Interviewer: What surface of the target does this binder cover?

Designer: The target is the bacterial UPF0235 protein A2W26_06695. Its 80-residue minibinder covers a stretch of strands and loops rich in arginine and lysine, along with a helix near the C-terminus. All structures and binding outcomes here are computed, and experiments might show otherwise.

Interviewer: The target sequence is: MCVGVRVSPSSSRVEVRGPYGERLKVALSAPPEDNRANHQLEEVLAEWLDVGREQVGVQAGHASRDKVVAFTGIDQAELRTRLERLLRERQERTGAR

The starting binder is: SILIEGIENLIDYLDGDFDEVTDEELISYLEWNGFSKEEIKIMLKFVKELRKKGPKVFKEYFKDPELAKKSLKEFLKKLQ

Co-folded model of the target and the binder:
Amino acid sequence: MCVGVRVSPSSSRVEVRGPYGERLKVALSAPPEDNRANHQLEEVLAEWLDVGREQVGVQAGHASRDKVVAFTGIDQAELRTRLERLLRERQERTGAR
Amino acid sequence: SILIEGIENLIDYLDGDFDEVTDEELISYLEWNGFSKEEIKIMLKFVKELRKKGPKVFKEYFKDPELAKKSLKEFLKKLQ
């Protein structure tokens, strides 16, 4: 399964920021150069979605802020459930709404 | 107000996309955060005014969230 991600590199915080159209907006502290942002993106998505590092890879957009991340070895419906949970947890941190 | 409490998250959301985010994307984000239709209209106007000030002012708000809050408070007073 693939997930579209819009990345803000060189950020002071590492966090999901919310939906960005049909994509996930993610802030990373790593700079964009030398695949550092890509490696950090893979690391944090694996951690946040509770999958192994080997299950997550940047598939497209290696030199772009618009990236496609592939997930393997996890059911598509389960991944969607975990993504929804991640977004809900961010939403709860932004206020009592 | 709820708008003041939410401005820091909005500024963070706009980082890197300040000039590129569409009204549709911004409305979707604000709806996701639970803002009312009236609050969304206010925030859209605030973003338009911030764009007129330019990216340097936006970067100042990003670096200093209290400055962003102060600016929004002043903006809200003008709407009264």

Each candidate is compared with the incumbent, the best design so far. Take Asp17Phe with Tyr29Ala. The binder's loop residue Asp17 forms salt bridges with target Arg6, Lys25 and Arg65 and hydrogen-bonds to Tyr20, while its Tyr29, in helix 2, grazes target Arg17 and Pro19. Would this be a step backward?

Designer: Yes, predicted binding worsens, and no reliable pose emerges. Phenylalanine cannot pair with that positive cluster, a likely cause, though Tyr29Ala may contribute.

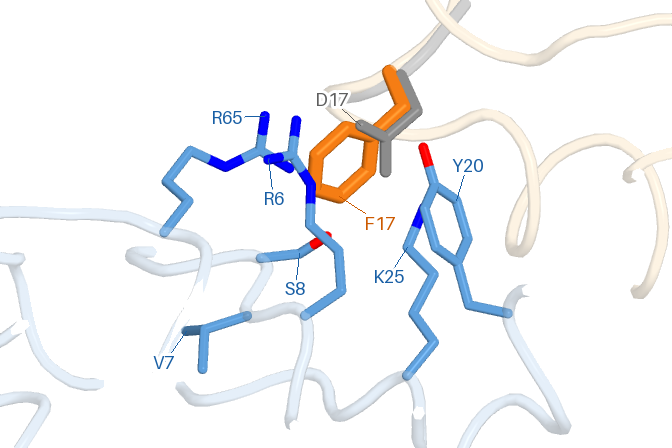
Asp17Phe is overlaid on the earlier pose near target Arg6, Lys25 and Arg65, with the old side chain gray, the new one orange and target residues blue. These views use one predicted model apiece and draw its polar contacts as dashes; a bond that most other predictions lack is treated as absent in the text.

Interviewer: Binder Tyr13, in helix 1, rests against target Arg17, Tyr20 and Lys25 and hydrogen-bonds to the Pro19 backbone. Is Tyr13Val with Asp17Glu favourable or unfavourable?

Designer: Unfavourable in the model, which leaves the placement uncertain. Glutamate keeps the charge but reaches farther, and valine lacks the ring, so either could be responsible.

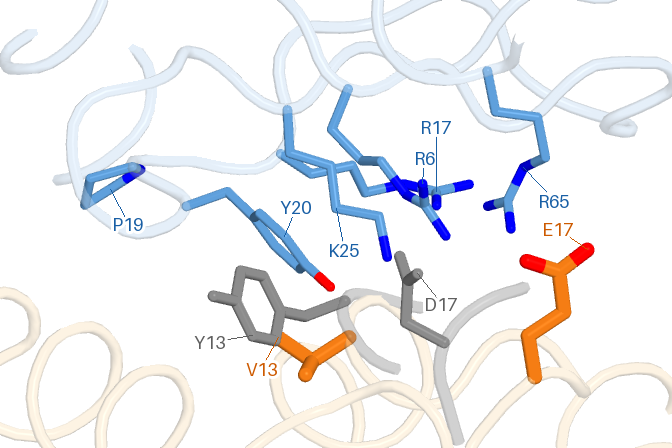
Tyr13Val and Asp17Glu are overlaid on the earlier pose near target Arg6, Tyr20 and Lys25.

Interviewer: Binder Asn9, also in helix 1, touches target Thr94. Does Asn9Ser with Tyr13Asp disrupt association?

Designer: Yes, disruption is predicted, with no dependable pose. Burying a charge where the ring sat may be costly, but the serine's effect cannot be separated out.

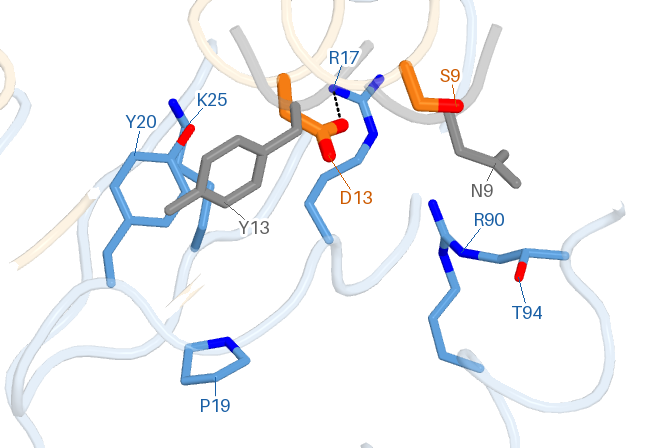
Asn9Ser and Tyr13Asp are shown with target Arg17, Tyr20 and Thr94.

Interviewer: The binder's loop residue Glu20 has a salt bridge to target Arg6. Does Glu20Asp with Tyr13Ala make the binder stickier?

Designer: No, about equally sticky by prediction. Binder Asp20 hardly reaches Arg6, and Ala13 makes backbone hydrogen bonds with target Tyr20 and Lys25. Binder Tyr29 now leans on target Arg17, perhaps compensating for the missing ring. The starting design stays the incumbent.

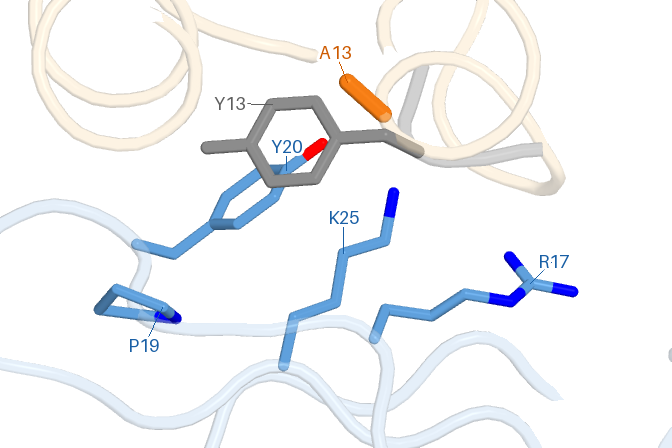
Tyr13Ala is shown with target Arg17, Pro19, Tyr20 and Lys25.

Interviewer: Binder Ile2, in helix 1, and Glu39, in helix 3, make no lasting contact with the target. What do you predict for Ile2Met with Glu39Met?

Designer: Complex formation is predicted to be essentially unaffected. Neither methionine engages the target, which probably explains it, and neither is kept.

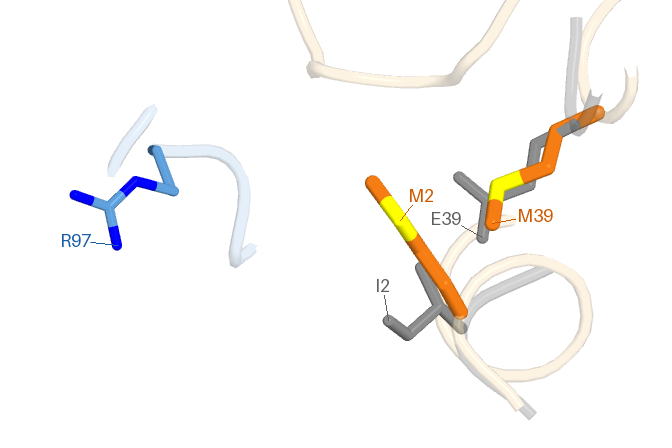
Ile2Met and Glu39Met are shown with target Arg97.

Interviewer: Evaluate Tyr13Trp, at the ring lying against target Arg17, Tyr20 and Lys25: better, worse or equivalent?

Designer: A better binder in the model, and the new incumbent. Trp13 lies against target Arg17 and Tyr20 and retains the hydrogen bonds to Pro19 and Lys25. It adds no partners, but its broader ring may cover the arginine and tyrosine more fully.

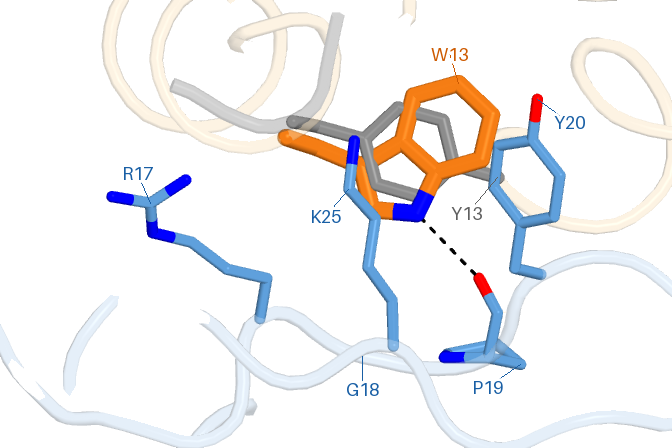
Tyr13Trp is shown with target Arg17, Pro19, Tyr20 and Lys25.

Interviewer: Would Trp13Met with Asp17Tyr, replacing both that ring and the aspartate bridging target Arg6, Lys25 and Arg65, be a step backward?

Designer: Yes, predicted binding worsens sharply, and the pose becomes unreliable. Aromatic packing and charge pairing are removed together, so the blame cannot be divided.

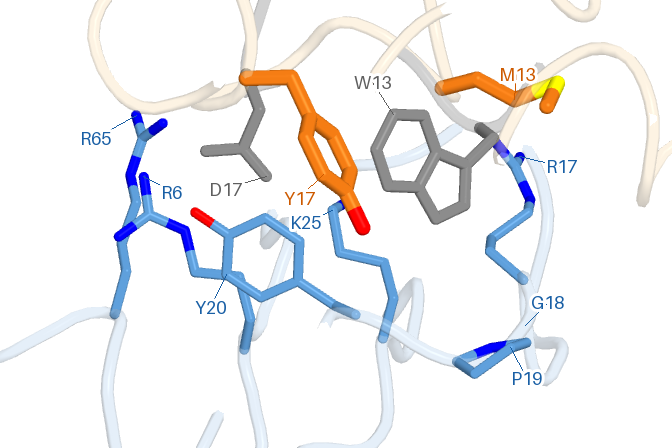
Trp13Met and Asp17Tyr are shown with target Arg6, Arg17, Tyr20 and Lys25.

Interviewer: Is Asn9Asp with Trp13Leu favourable or unfavourable, given that the old residues touch target Thr94 and the Arg17 and Tyr20 patch, respectively?

Designer: Strongly unfavourable by prediction, with no settled placement. Leucine is hydrophobic but offers neither a flat face nor a side-chain hydrogen bond. The new charge at binder position 9 may also matter.

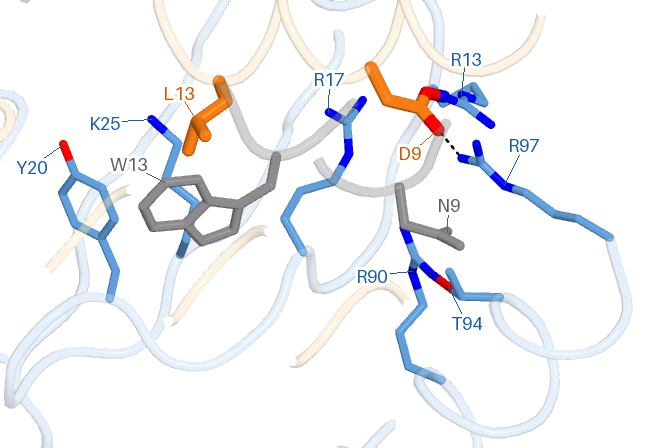
Asn9Asp and Trp13Leu are shown with target Arg17, Tyr20 and Thr94.

Interviewer: Does Trp13Gln alone, at that same patch, disrupt association?

Designer: Yes, severe disruption is predicted, without a trustworthy pose. Glutamine can donate a hydrogen bond but apparently cannot stand in for the ring. Size alone is no explanation, since the earlier alanine candidate holds its ground, albeit with another replacement.

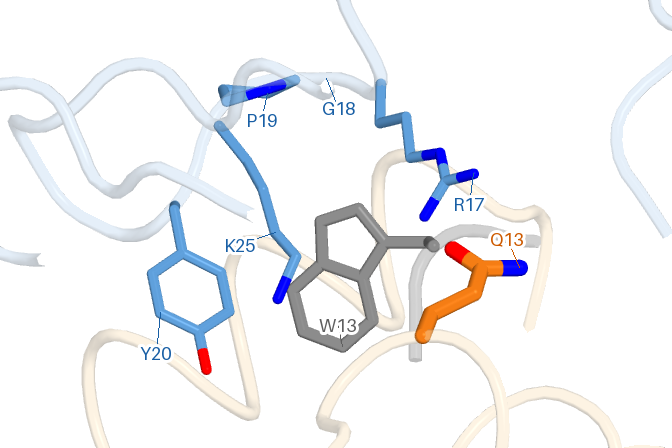
Trp13Gln is shown with target Arg17, Pro19, Tyr20 and Lys25.

Interviewer: Binder Trp32, in helix 2, nestles against target Gly18, Pro19, Leu87 and Gln91. Does Trp32Gln with Trp13Glu make it stickier?

Designer: No, far less sticky in the model, with no convincing pose. Both large rings give way to polar side chains, probably sacrificing buried surface, though Trp32's own share is unknown.

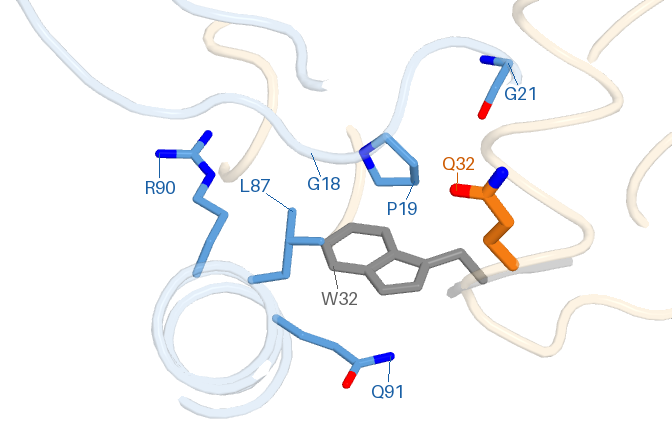
Trp32Gln is overlaid on the earlier pose near target Pro19, Leu87 and Gln91.

Interviewer: Predict the outcome of Asp17Tyr alone, at the salt bridges to target Arg6, Lys25 and Arg65.

Designer: Complex formation is predicted to be heavily disfavoured, and the placement is uncertain. This replacement suffices by itself, suggesting that the cluster prefers a compact negative charge to a bulky neutral ring.

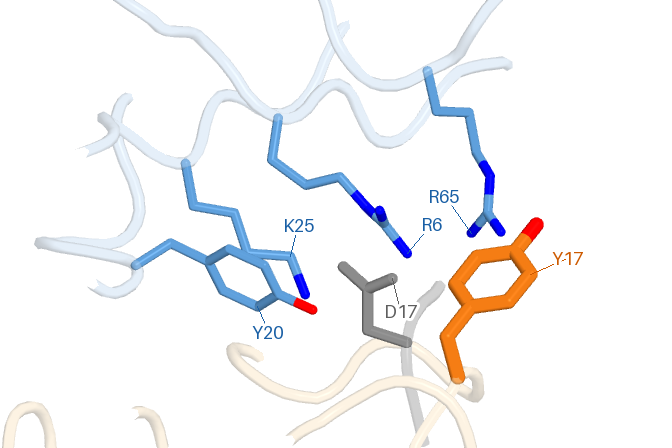
Asp17Tyr is shown with target Arg6, Tyr20, Lys25 and Arg65.

Interviewer: The binder's loop residue Val21 touches target Tyr20. Evaluate Val21Gly with Asp17Val.

Designer: A worse binder by prediction, in a shifted pose. Binder Val17 touches target Tyr20 but has no salt bridges, and Gly21 makes no lasting contact. Binder Glu25 also loses its salt bridge to target Arg23. Lost charge pairing and lost packing could both contribute.

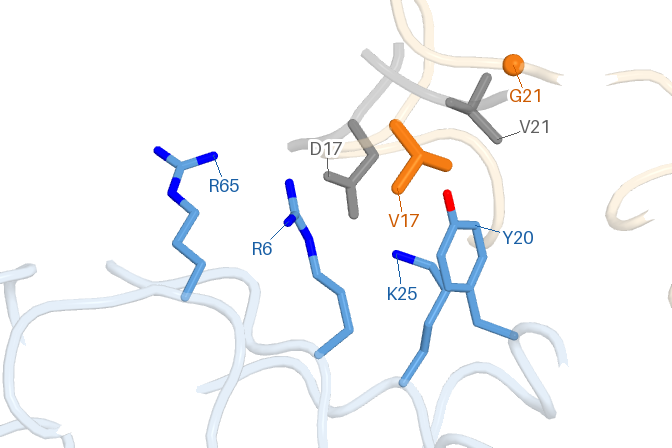
Asp17Val and Val21Gly are shown with target Arg6, Tyr20, Lys25 and Arg65.

Interviewer: Binder Asp17 and Glu20 both pair with target Arg6. Would Asp17Gly with Glu20Ser be a step backward?

Designer: Yes, a long one in the model, leaving no credible pose. No bulk is added, so missing negative charge is a plausible cause, perhaps along with a floppier loop.

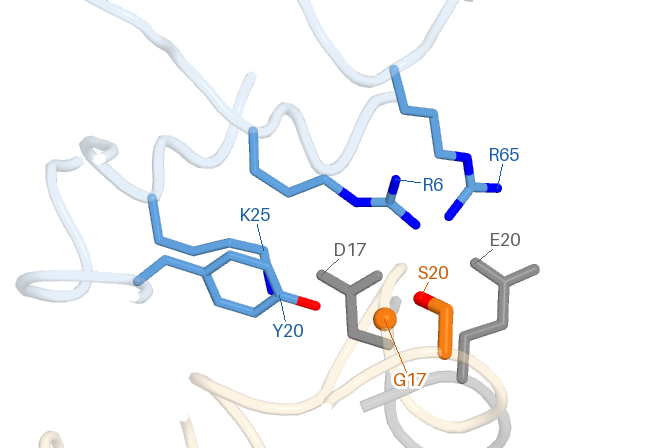
Asp17Gly and Glu20Ser are shown with target Arg6, Lys25 and Arg65.

Interviewer: Binder Asp12, in helix 1, pairs with target Arg13, touches Arg17 and sits near Glu15. The binder's loop residue Gly16 makes a backbone hydrogen bond to target Arg65. Is Asp12Ile with Gly16Asn favourable or unfavourable?

Designer: Strongly favourable by prediction, and both enter the incumbent. Ile12 gives up the salt bridge but keeps the packing and backbone hydrogen bond with target Arg17, while Asn16 rests against Arg65. Binder Trp13 now also packs against target Lys25. Relief of repulsion from target Glu15 may help, but neither replacement can take sole credit.

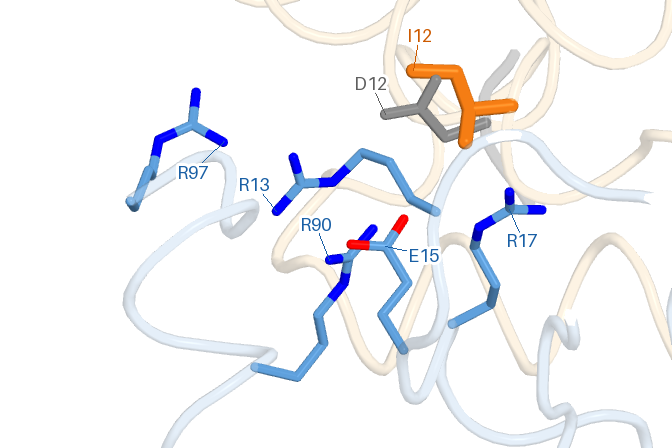
Asp12Ile is shown with target Arg13, Glu15 and Arg17.

Interviewer: Binder Asn9 now hydrogen-bonds to the backbone of target Thr94, while its Leu72, in helix 5, has no steady target contact. Does Asn9His with Leu72Phe disrupt association?

Designer: No, association is predicted to be promoted, and both are carried forward. His9 touches Thr94 without that hydrogen bond, and Phe72 stays off the interface. Binder Asn33 gains contact with target Thr94 and Gly95, including a hydrogen bond to the Gly95 backbone. That may explain the gain, though which replacement causes it is unclear.

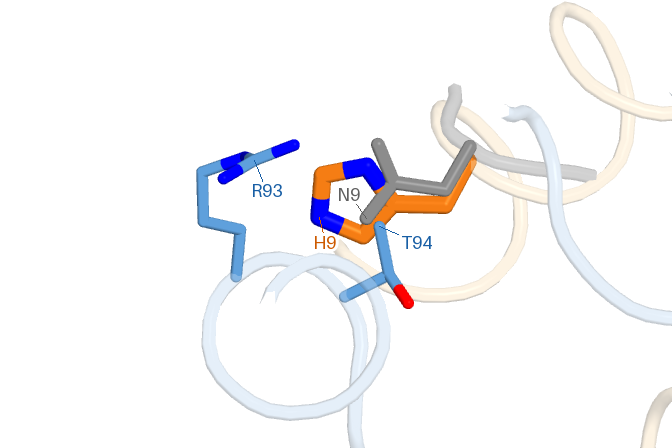
Asn9His is shown with target Arg93 and Thr94.

Interviewer: The binder's loop residue Gly34 makes a backbone hydrogen bond to target Arg97. Does Gly34Asp make it stickier?

Designer: No, it is expected to be much less sticky. Asp34 only brushes target Gln91, and the Arg97 bond disappears, as do binder Asn33's packing against target Thr94 and its bond to Gly95. Glycine may permit a backbone shape or close approach that aspartate does not.

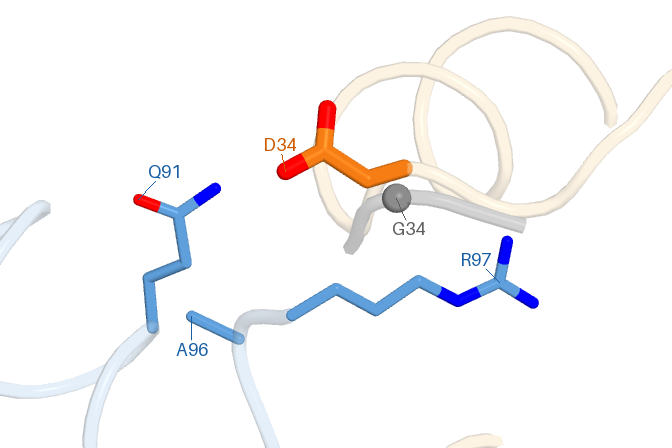
Gly34Asp is shown with target Gln91, Ala96 and Arg97.

Interviewer: What do you predict for Val21Gly alone, at the contact with target Tyr20?

Designer: Complex formation is predicted to be strongly disfavoured. Gly21 scarcely meets Tyr20, and contacts elsewhere go too, including binder Ile2 with target Ala96. Valine probably both covers the tyrosine and steadies its own loop.

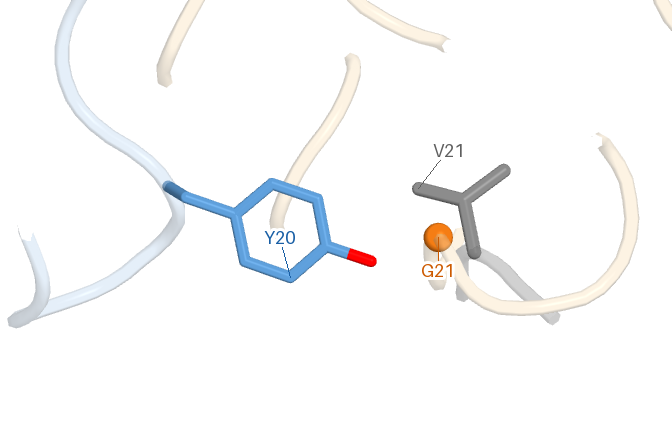
Val21Gly is shown with target Tyr20.

Interviewer: Evaluate Ile2Val with Glu25Ala. In the incumbent, binder Ile2 touches target Ala96, while Glu25, in helix 2, lies against target Tyr20 and pairs with Arg23.

Designer: A much worse binder in the model. Val2 loses its contact, and Ala25 still touches Tyr20 but has no salt bridge. Binder Asp17 also stops packing against target Arg6 and Tyr20. Either shortened side chain could be loosening the fit.

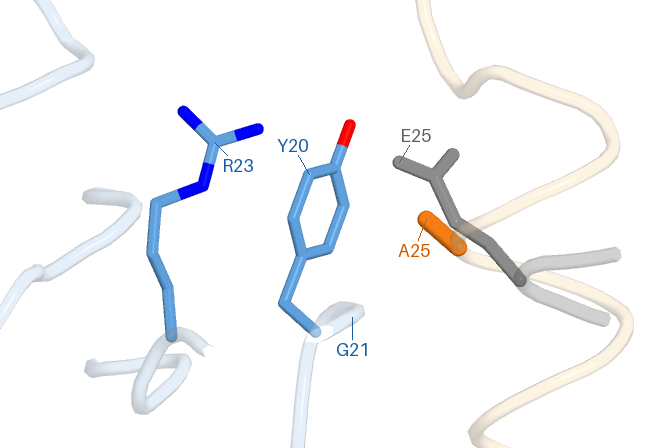
Glu25Ala is shown with target Tyr20, Gly21 and Arg23.

Interviewer: Which design comes out best overall?

Designer: The one carrying Asn9His, Asp12Ile, Tyr13Trp, Gly16Asn and Leu72Phe. It is predicted to bind far better than the start, with a confidently modelled interface.

Its sequence is: SILIEGIEHLIIWLDNDFDEVTDEELISYLEWNGFSKEEIKIMLKFVKELRKKGPKVFKEYFKDPELAKKSFKEFLKKLQ

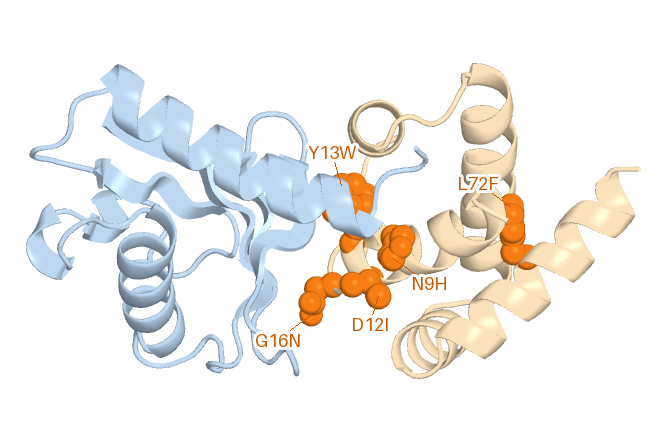
The final complex shows the target in pale blue and the binder in pale orange, with side chains that differ from the start as orange spheres.

Interviewer: What does this target want from a binder?

Designer: The predictions favour aspartate at binder position 17, facing target Arg6, Lys25 and Arg65, supported by glutamates at binder positions 20 and 25. Around target Arg17 and Tyr20 they favour packing, with tryptophan at binder position 13 and valine at 21, and the pairing of Ile12 with Asn16. Toward the target's C-terminus, the best design uses Trp32 against Leu87 and Gln91, His9 and Asn33 against Thr94, Ile2 against Ala96, and Gly34 beside Arg97. Of these, only the glycine is examined singly.

The predictions argue against replacing binder Asp17, trading Trp13 for a flexible or polar side chain, or stripping Val21 down to glycine. They also discourage adding acids merely because the target is rich in arginine: aspartate at binder position 34 fares badly, and the best design does without it at 12.